Nanobody variants against the putative sulfur carrier protein TM_0983

The target is the bacterial putative sulfur carrier protein TM_0983: MAKYQVTKTLDVRGEVCPVPDVETKRALQNMKPGEILEVWIDYPMSKERIPETVKKLGHEVLEIEEVGPSEWKIYIKVK

The starting nanobody, numbered sequentially and not by an antibody scheme: QVQLVESGGGLVQPGGSLRLSCAASGFPFSNHVMNWVRQPPGKGLEWVSGITGGYGLPVYADSVEGRFTIIRDNDKKMVYLQMTSLKTEDTAVYYCAKDANRRYIDPRGNFDHEGQGTQVTVSS

The two are predicted to dock like this:
């Protein structure tokens, strides 16, 4: 069973600052409260920057899951 | 002009396998999310699977995860849907659909182009 009921999946692997951050903000703009965004990253700085940005926008970071060497998923609940 | 041409549909028995193909032309194929959607008899469209641009991150509807595999070939401008363990519930017209974006998959999304569809019938 999936851990979360993901509403949208964003793939920013292969991207570096500022693209992962900018694209996460853009994806969230079109989402409604209660929806969950799953973001796939492989740039280590994004592990810190995206949660910071998301929290400043008033959304909740549910989990950062490591899925392989230098590859993570960030689950974001839209508020 | 954007063109999407589906093929590979047919009649199969439950538990069988089938591979659908989608030939794409008229746009920068590798820059776009590609999707499979289906329309069961007498029902609305149902999103099946999507794959992001570039390398391709595949995403599946819960009802098909573990049974279907979406594959893109950017050199040939093809999208495939490998279907296994087919069920009567999988009976539908399957459409290849293009998204305007490269990076994110929204099952409720506004696809800007669809093909003509290919019929898949799963019956004893």
């Amino acid at each position: 069973m999936a851990k979360y009921q993901v509403t949208k999946t964003l793939d920013v692997r292969g991207e570096v600052c500022p693209v992962p951050d900018v694209e996460t903000k853009r994806a969230l703009q079109n989402m409604k409260p209660g929806e969950i965004l799953e973001v796939w990253i492989d740039y280590p700085m994004s592990k810190e920057r995206i949660p910071e940005t998301v929290k400043k926008l008033g959304h909740e970071v549910l989990e950062i899951e490591e899925v392989g060497p230098s590859e993570w998923k960030i689950y974001i609940k839209v508020k | 002009q954007v063109q999407l041409v589906e093929s590979g549909g047919g009649l199969v028995q439950p538990g069988g396998s089938l591979r659908l193909s989608c030939a794409a032309s008229g746009f920068p194929f590798s820059n776009h999310v590609m999707n499979w959607v289906r329309q069961p008899p007498g029902k609305g469209l149902e999103w099946v699977s999507g794959i992001t641009g570039g390398y391709g991150l595949p995403v599946y509807a819960d009802s098909v995860e573990g049974r279907f595999t979406i594959i893109r070939d950017n050199d040939k401008k093809m999208v495939y849907l490998q279907m296994t363990s087919l069920k009567t519930e999988d009976t539908a017209v399957y459409y290849c659909a293009k998204d305007a974006n490269r990076r994110y998959i929204d099952p409720r999304g506004n696809f800007d182009h669809e093909g003509q569809g290919t019929q898949v019938t799963v019956s004893s």

Every structure and every change in binding described here comes from computation, not from measurement.

Step 1. What does p.Val59His/p.Tyr104Ile, with swaps at the edge of CDR2 and within CDR3, do to the starting nanobody?

Prediction: The pair is expected to hurt, so the start remains the incumbent, the best design so far. Binder Val59 rests on target Thr9, and binder Tyr104 on target Lys8 and Leu10. The variant cannot be placed reliably, and neither swap can be blamed alone.

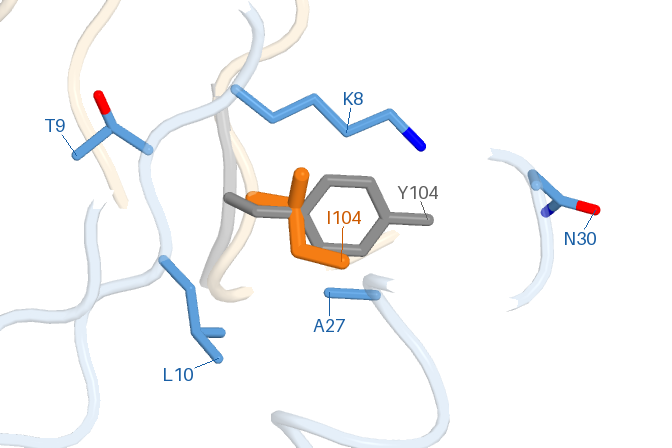
The p.Tyr104Ile swap, with the old side chain gray, the new one orange, and target Lys8, Leu10 and their neighbors blue. Dashes in these pictures mark polar contacts in a single prediction; the text goes by what most predictions agree on, which may be fewer bonds.

Step 2. How does p.Ile105Tyr in CDR3 fare?

Prediction: It gives a poorer predicted binder and is dropped. Binder Ile105 hydrogen-bonds to target Thr9, backbone to backbone, whereas the variant has no dependable binding position. A bulky ring may fit badly where the main chains run so close.

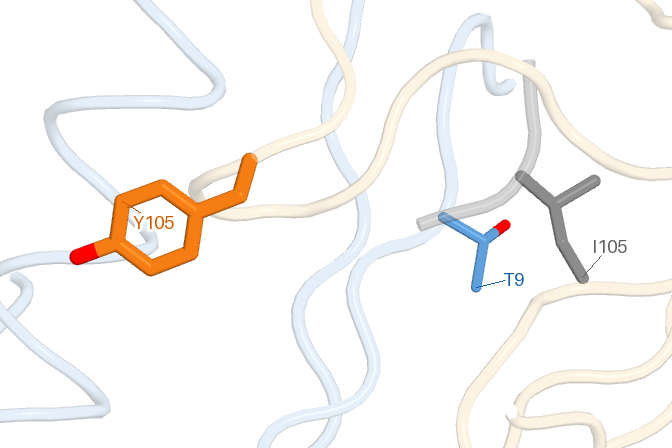
The p.Ile105Tyr variant overlaid on the incumbent's pose, beside target Thr9.

Step 3. What follows from p.Arg103Tyr, which trades a charge for a ring in CDR3?

Prediction: The swap is computed to be favorable and joins the incumbent. Binder Arg103 lies against target Glu15 and Glu23, forming a salt bridge with Glu15. Tyrosine touches both, replaces the bridge with a hydrogen bond and keeps the backbone bond to target Asp11. It also reaches target Leu10, Val12 and Val19. Covering this nonpolar patch probably outweighs losing the bridge and the contact of binder Leu57 with target Arg13.

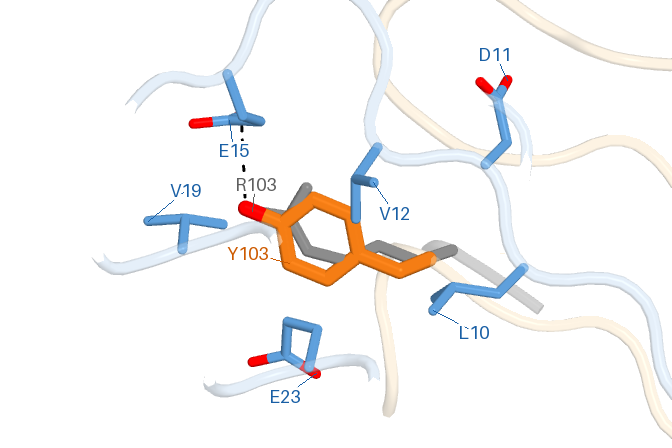
The p.Arg103Tyr swap among target Leu10, Asp11, Val12, Glu15, Val19 and Glu23.

Step 4. What happens when p.Leu57Glu puts an acid in CDR2?

Prediction: It is expected to hurt badly, and leucine stays. Binder Leu57 leans on target Asp11 and Trp40, but with glutamate no convincing complex emerges. The acid would plausibly repel the aspartate and make a poor partner for the tryptophan ring.

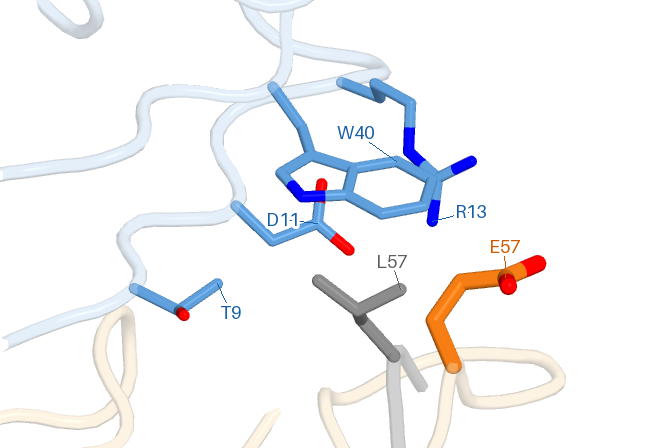
The p.Leu57Glu swap near target Thr9, Asp11, Arg13 and Trp40.

Step 5. And the opposite charge, p.Leu57Lys?

Prediction: This variant is inferior by the score and is set aside. Lysine retains the contacts with target Asp11 and Trp40 and adds Thr9, but sits near the positive target Arg13. Binder Thr52 loses its hold on target Asp11, while binder Tyr55 gains contact with Asp11 and leaves target Gly14. Repulsion and disturbed neighbors may both contribute.

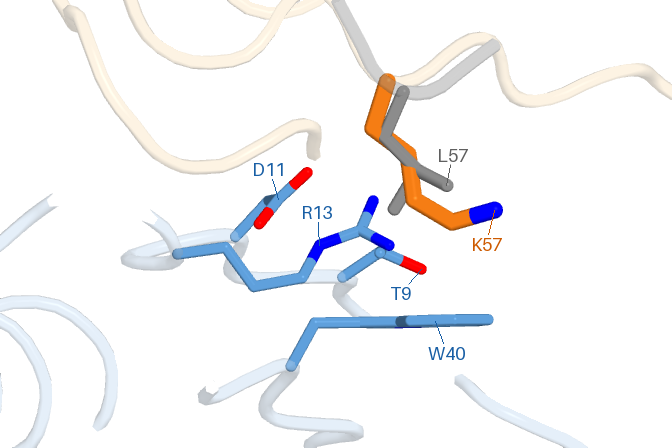
The p.Leu57Lys swap with target Thr9, Asp11, Arg13 and Trp40.

Step 6. How does p.Gly56Leu/p.Tyr103Phe, altering CDR2 and CDR3, compare with the incumbent?

Prediction: It is a poorer predicted binder, so neither swap is kept. Phenylalanine preserves the tyrosine's packing and backbone bond but lacks the hydroxyl that bonds to target Glu15. Binder Gly56 only grazes target Asp11 and Arg13, and leucine finds no lasting contact. The cost could lie in the missing hydroxyl, the loss of glycine's flexibility, or both.

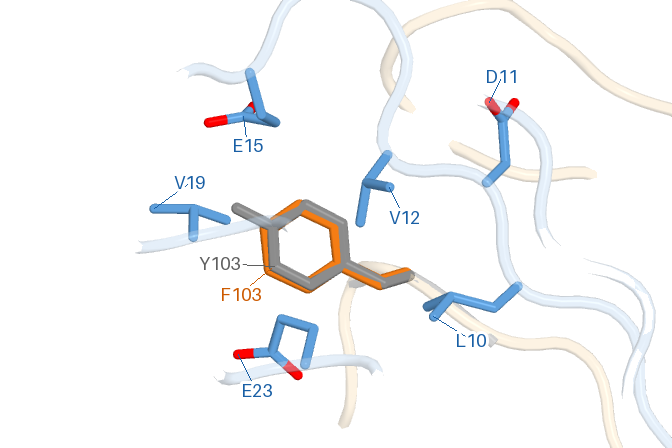
The p.Tyr103Phe swap amid target Leu10, Val12, Glu15, Val19 and Glu23.

Step 7. What comes of p.Val59Tyr/p.Tyr103Met?

Prediction: The combination is computed to be strongly unfavorable, and the incumbent stands. It alters both the valine touching target Thr9 and the ring covering target Leu10, Val12 and Val19. Without a trustworthy model of the complex, the contacts cannot say which matters more.

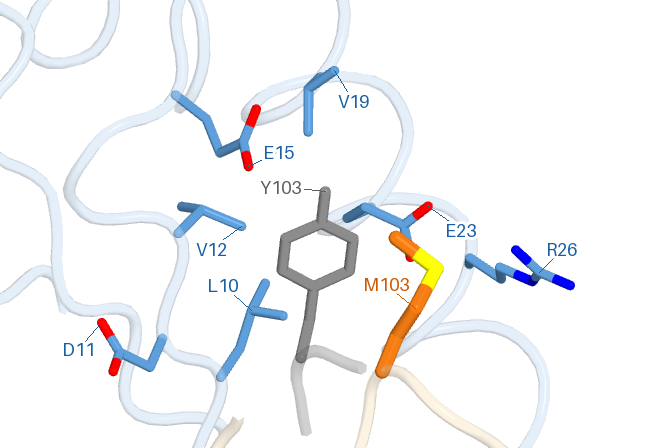
The p.Tyr103Met swap superimposed on the incumbent's pose, with target Leu10, Val12, Glu15, Val19 and Glu23.

Step 8. What is the effect of p.Asp106Pro in CDR3?

Prediction: The variant is far inferior by the score and is discarded. Binder Asp106 forms a salt bridge with target Lys8, while the proline variant has no reliable bound arrangement. Proline removes the charge and may also distort the backbone beside binder Ile105, which pairs with the target's strand.

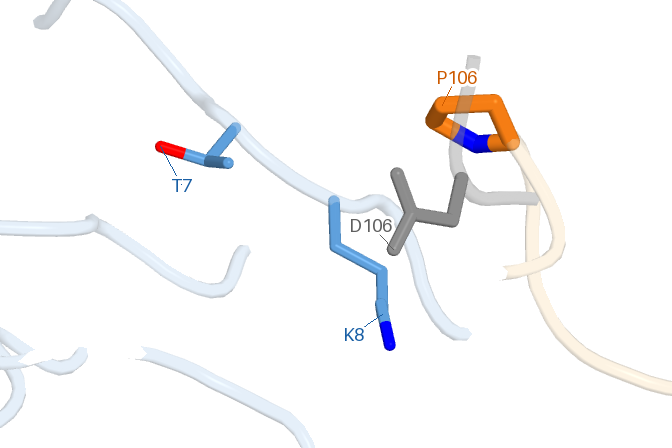
The p.Asp106Pro swap beside target Thr7 and Lys8.

Step 9. How does the design respond to p.Thr52Tyr in CDR2?

Prediction: It becomes a much poorer predicted binder, so threonine is retained. Binder Thr52 sits against target Asp11 and hydrogen-bonds to it. The variant's placement is uncertain, but tyrosine is probably too long to put its hydroxyl in the same spot.

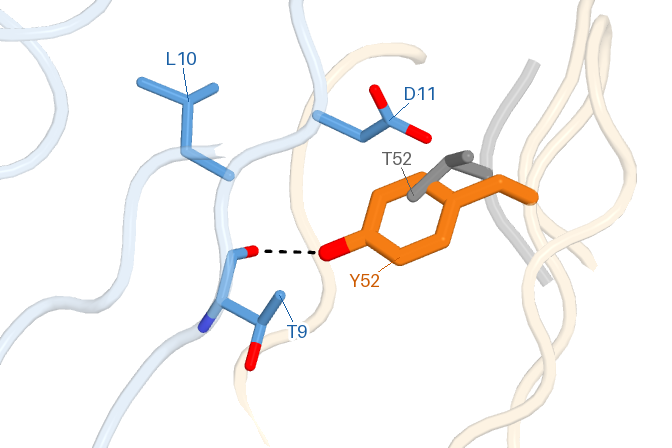
The p.Thr52Tyr swap near target Thr9, Leu10 and Asp11.

Step 10. Where does p.Leu57Ile/p.Tyr104His rank?

Prediction: It is far inferior by the score and goes no further. In the incumbent, Leu57 touches target Asp11 and Trp40, and Tyr104 touches target Lys8, Leu10 and Ala27. Both packing sites change at once and no credible complex results, leaving the cause unresolved.

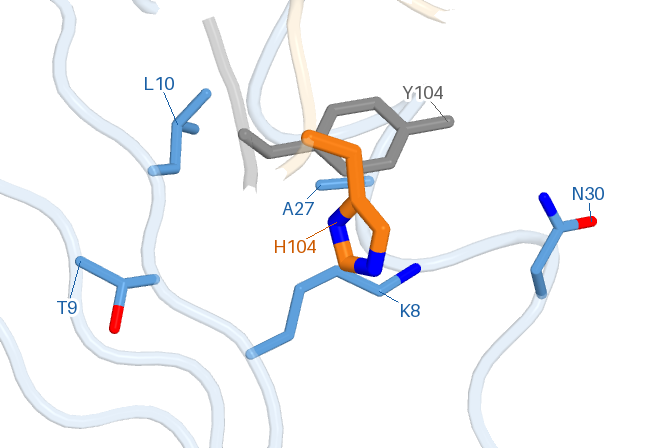
The p.Tyr104His swap laid over the incumbent's pose, with target Lys8, Leu10 and Ala27.

Step 11. What does adding a side chain in CDR2 through p.Gly53Gln do?

Prediction: It is computed to be unfavorable, and glycine stays. Binder Gly53 just brushes target Asp11, and glutamine adds only a glancing touch on target Arg13. Meanwhile, binder Tyr55 loses contact with target Gly14, suggesting that the loop shifts for little return.

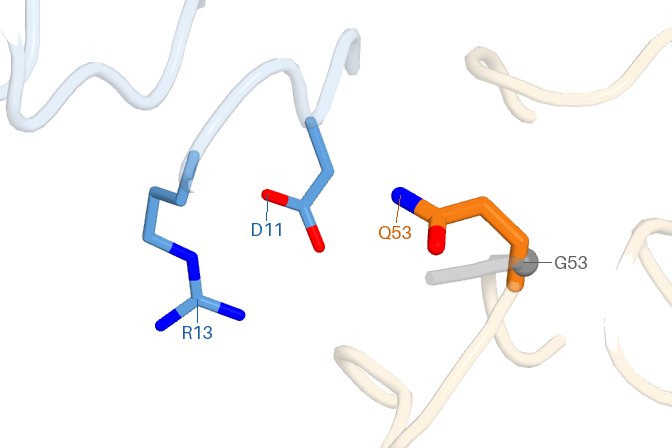
The p.Gly53Gln swap beside target Asp11 and Arg13.

Step 12. What about p.Tyr55Arg in the same loop?

Prediction: This swap is expected to help and is carried forward. Binder Tyr55 lies against target Arg13 and Gly14. Arginine gives up that packing and brings a like charge near Arg13, although binder Leu57 regains its contact with that target residue. These contacts do not readily explain the gain.

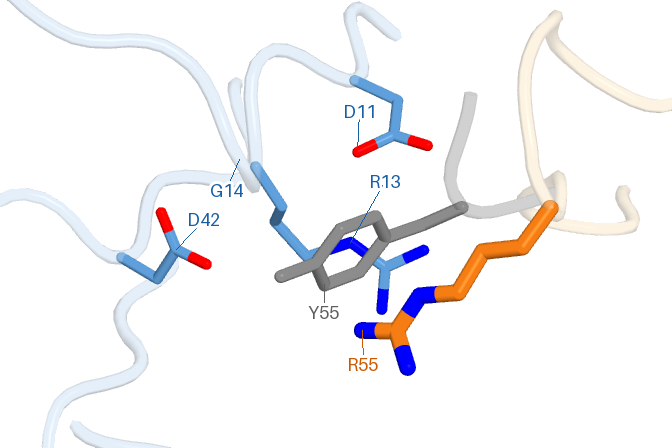
The p.Tyr55Arg swap with target Asp11, Arg13, Gly14 and Asp42.

Step 13. How does the small polar side chain of p.Ile105Ser perform?

Prediction: It is expected to hurt greatly and is not adopted. Serine could in principle keep isoleucine's backbone bond to target Thr9, yet the variant finds no well-defined position. Together with the tyrosine result, this suggests a need for a beta-branched, nonpolar residue, which favors an extended strand.

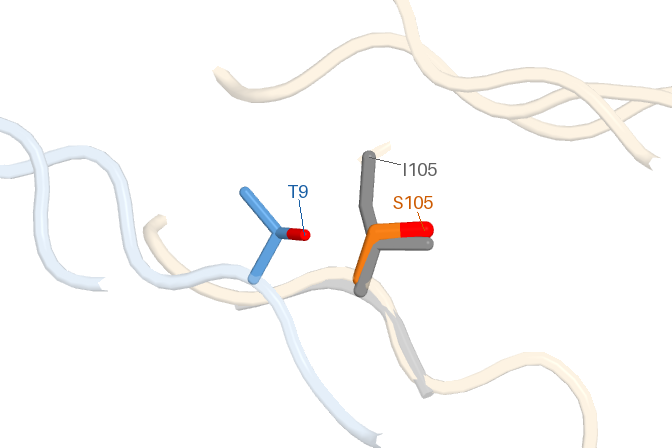
The p.Ile105Ser swap next to target Thr9.

Step 14. What does p.Tyr104Val do on its own?

Prediction: It yields a better predicted binder, which becomes the incumbent. Valine touches target Lys8 and Leu10 just as tyrosine does, so the ring appears dispensable, though the contacts do not explain the gain. Valine's preference for strands may help. The similar isoleucine in step 1 comes with a second swap, so it does not test that idea.

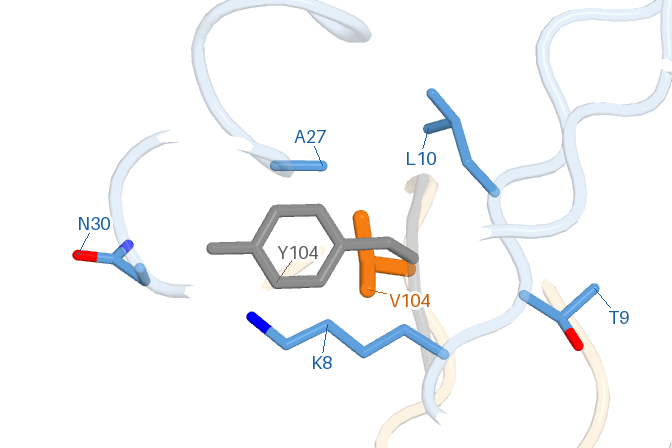
The p.Tyr104Val swap near target Lys8, Thr9, Leu10, Ala27 and Asn30.

Step 15. What happens when p.Arg55Asn/p.Asp106Gln replaces charges with amides?

Prediction: The pair is computed to be highly unfavorable, leaving the incumbent unchanged. At binder position 55, neither residue holds a consistent target contact in this comparison. At 106, glutamine still touches target Lys8 but offers a hydrogen bond in place of the salt bridge. That loss may contribute, although the swaps are not separated.

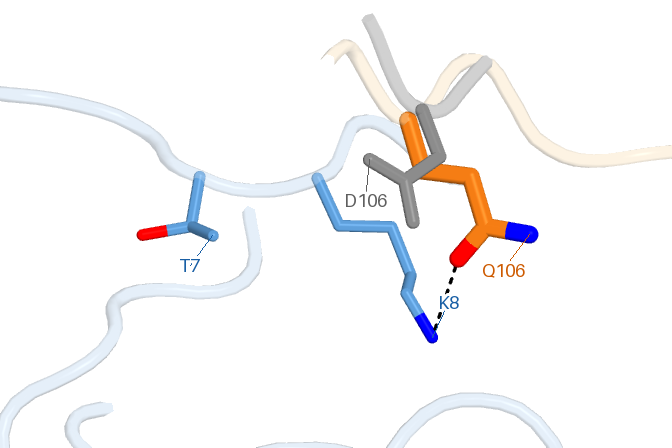
The p.Asp106Gln swap with target Thr7 and Lys8.

Step 16. How does p.Leu57Arg turn out?

Prediction: It makes a much poorer predicted binder and is rejected. Arginine keeps leucine's contacts with target Arg13 and Trp40 and gains a salt bridge to target Glu71. However, it leaves target Asp11 and puts positive charge beside Arg13. As with glutamate and lysine, a charged residue seems ill suited to this mix of acidic, basic and aromatic neighbors.

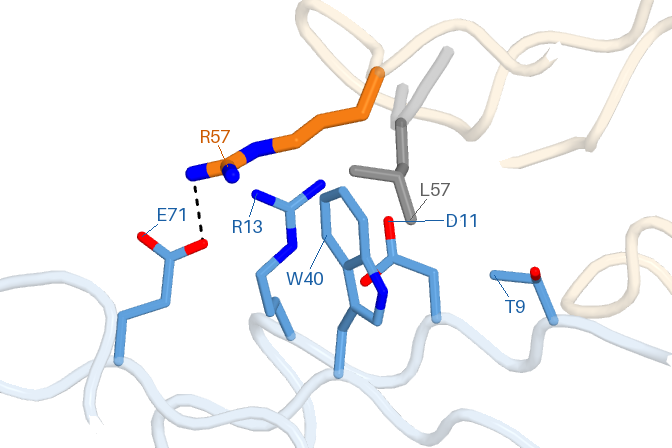
The p.Leu57Arg swap among target Asp11, Arg13, Trp40 and Glu71.

Step 17. What results from p.Tyr103Lys?

Prediction: The swap is expected to hurt severely, so tyrosine remains. Lysine keeps the backbone bond to target Asp11, touches target Glu15 and Glu23, and forms a salt bridge with Glu15. Like the original arginine, it misses target Leu10, Val12 and Val19, which supports the inference that covering them matters more than pairing charges.

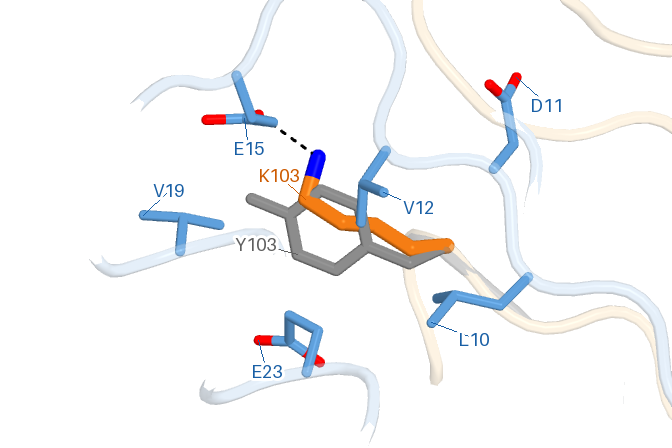
The p.Tyr103Lys swap with target Leu10, Asp11, Val12, Glu15, Val19 and Glu23.

Step 18. How does p.Ile105Val/p.Pro107Arg in CDR3 compare?

Prediction: It is far superior by the score, and both swaps are kept. Valine preserves the backbone bond to target Thr9. Binder Pro107 hardly reaches target Thr7, whereas arginine lies against target Val6 and Thr7 and bonds to Thr7 backbone to backbone. Binder Arg108 also gains contact with Thr7, though it nears the like-charged target Lys8, and binder Asp106 loses its salt bridge. Longer strand pairing is a plausible reason for the gain, but neither swap can take sole credit.

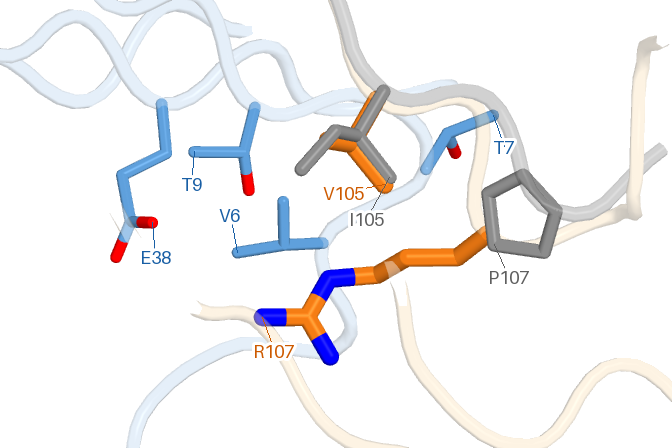
The p.Ile105Val/p.Pro107Arg swaps beside target Val6, Thr7, Thr9 and Glu38.

The best design overall carries p.Tyr55Arg/p.Arg103Tyr/p.Tyr104Val/p.Ile105Val/p.Pro107Arg. It is a far better predicted binder than the start, and its interface is modelled with confidence.

Its sequence is: QVQLVESGGGLVQPGGSLRLSCAASGFPFSNHVMNWVRQPPGKGLEWVSGITGGRGLPVYADSVEGRFTIIRDNDKKMVYLQMTSLKTEDTAVYYCAKDANRYVVDRRGNFDHEGQGTQVTVSS

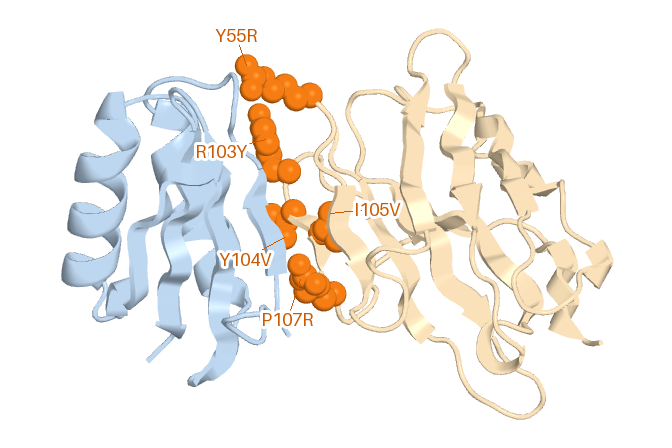
The whole final complex, with the target pale blue, the binder pale orange and the side chains that differ from the start as orange spheres.

For this target, the predictions favor a CDR3 that runs alongside the target's strand, with binder positions 103, 105 and 107 making backbone bonds to target Asp11, Thr9 and Thr7, respectively. Position 103 does best with tyrosine, which covers the nonpolar patch between strand and helix and hydrogen-bonds to target Glu15. Valine suits 104, a beta-branched nonpolar residue suits 105, and Arg107 is favored in company with Val105. Binder Asp106 rests on target Lys8, although their salt bridge appears dispensable, and binder Arg108 pairs with target Glu35.

Around CDR2, the favored design has a small hydrogen-bonding Thr52 against target Asp11, an uncharged Leu57 across target Asp11, Arg13 and Trp40, and Val59 on target Thr9. Binder Arg55 forms a salt bridge with target Asp42 in the final model. The predictions argue against charge at binder position 57, larger side chains at 52 or 53, a basic residue at 103, serine or tyrosine at 105, and proline at 106.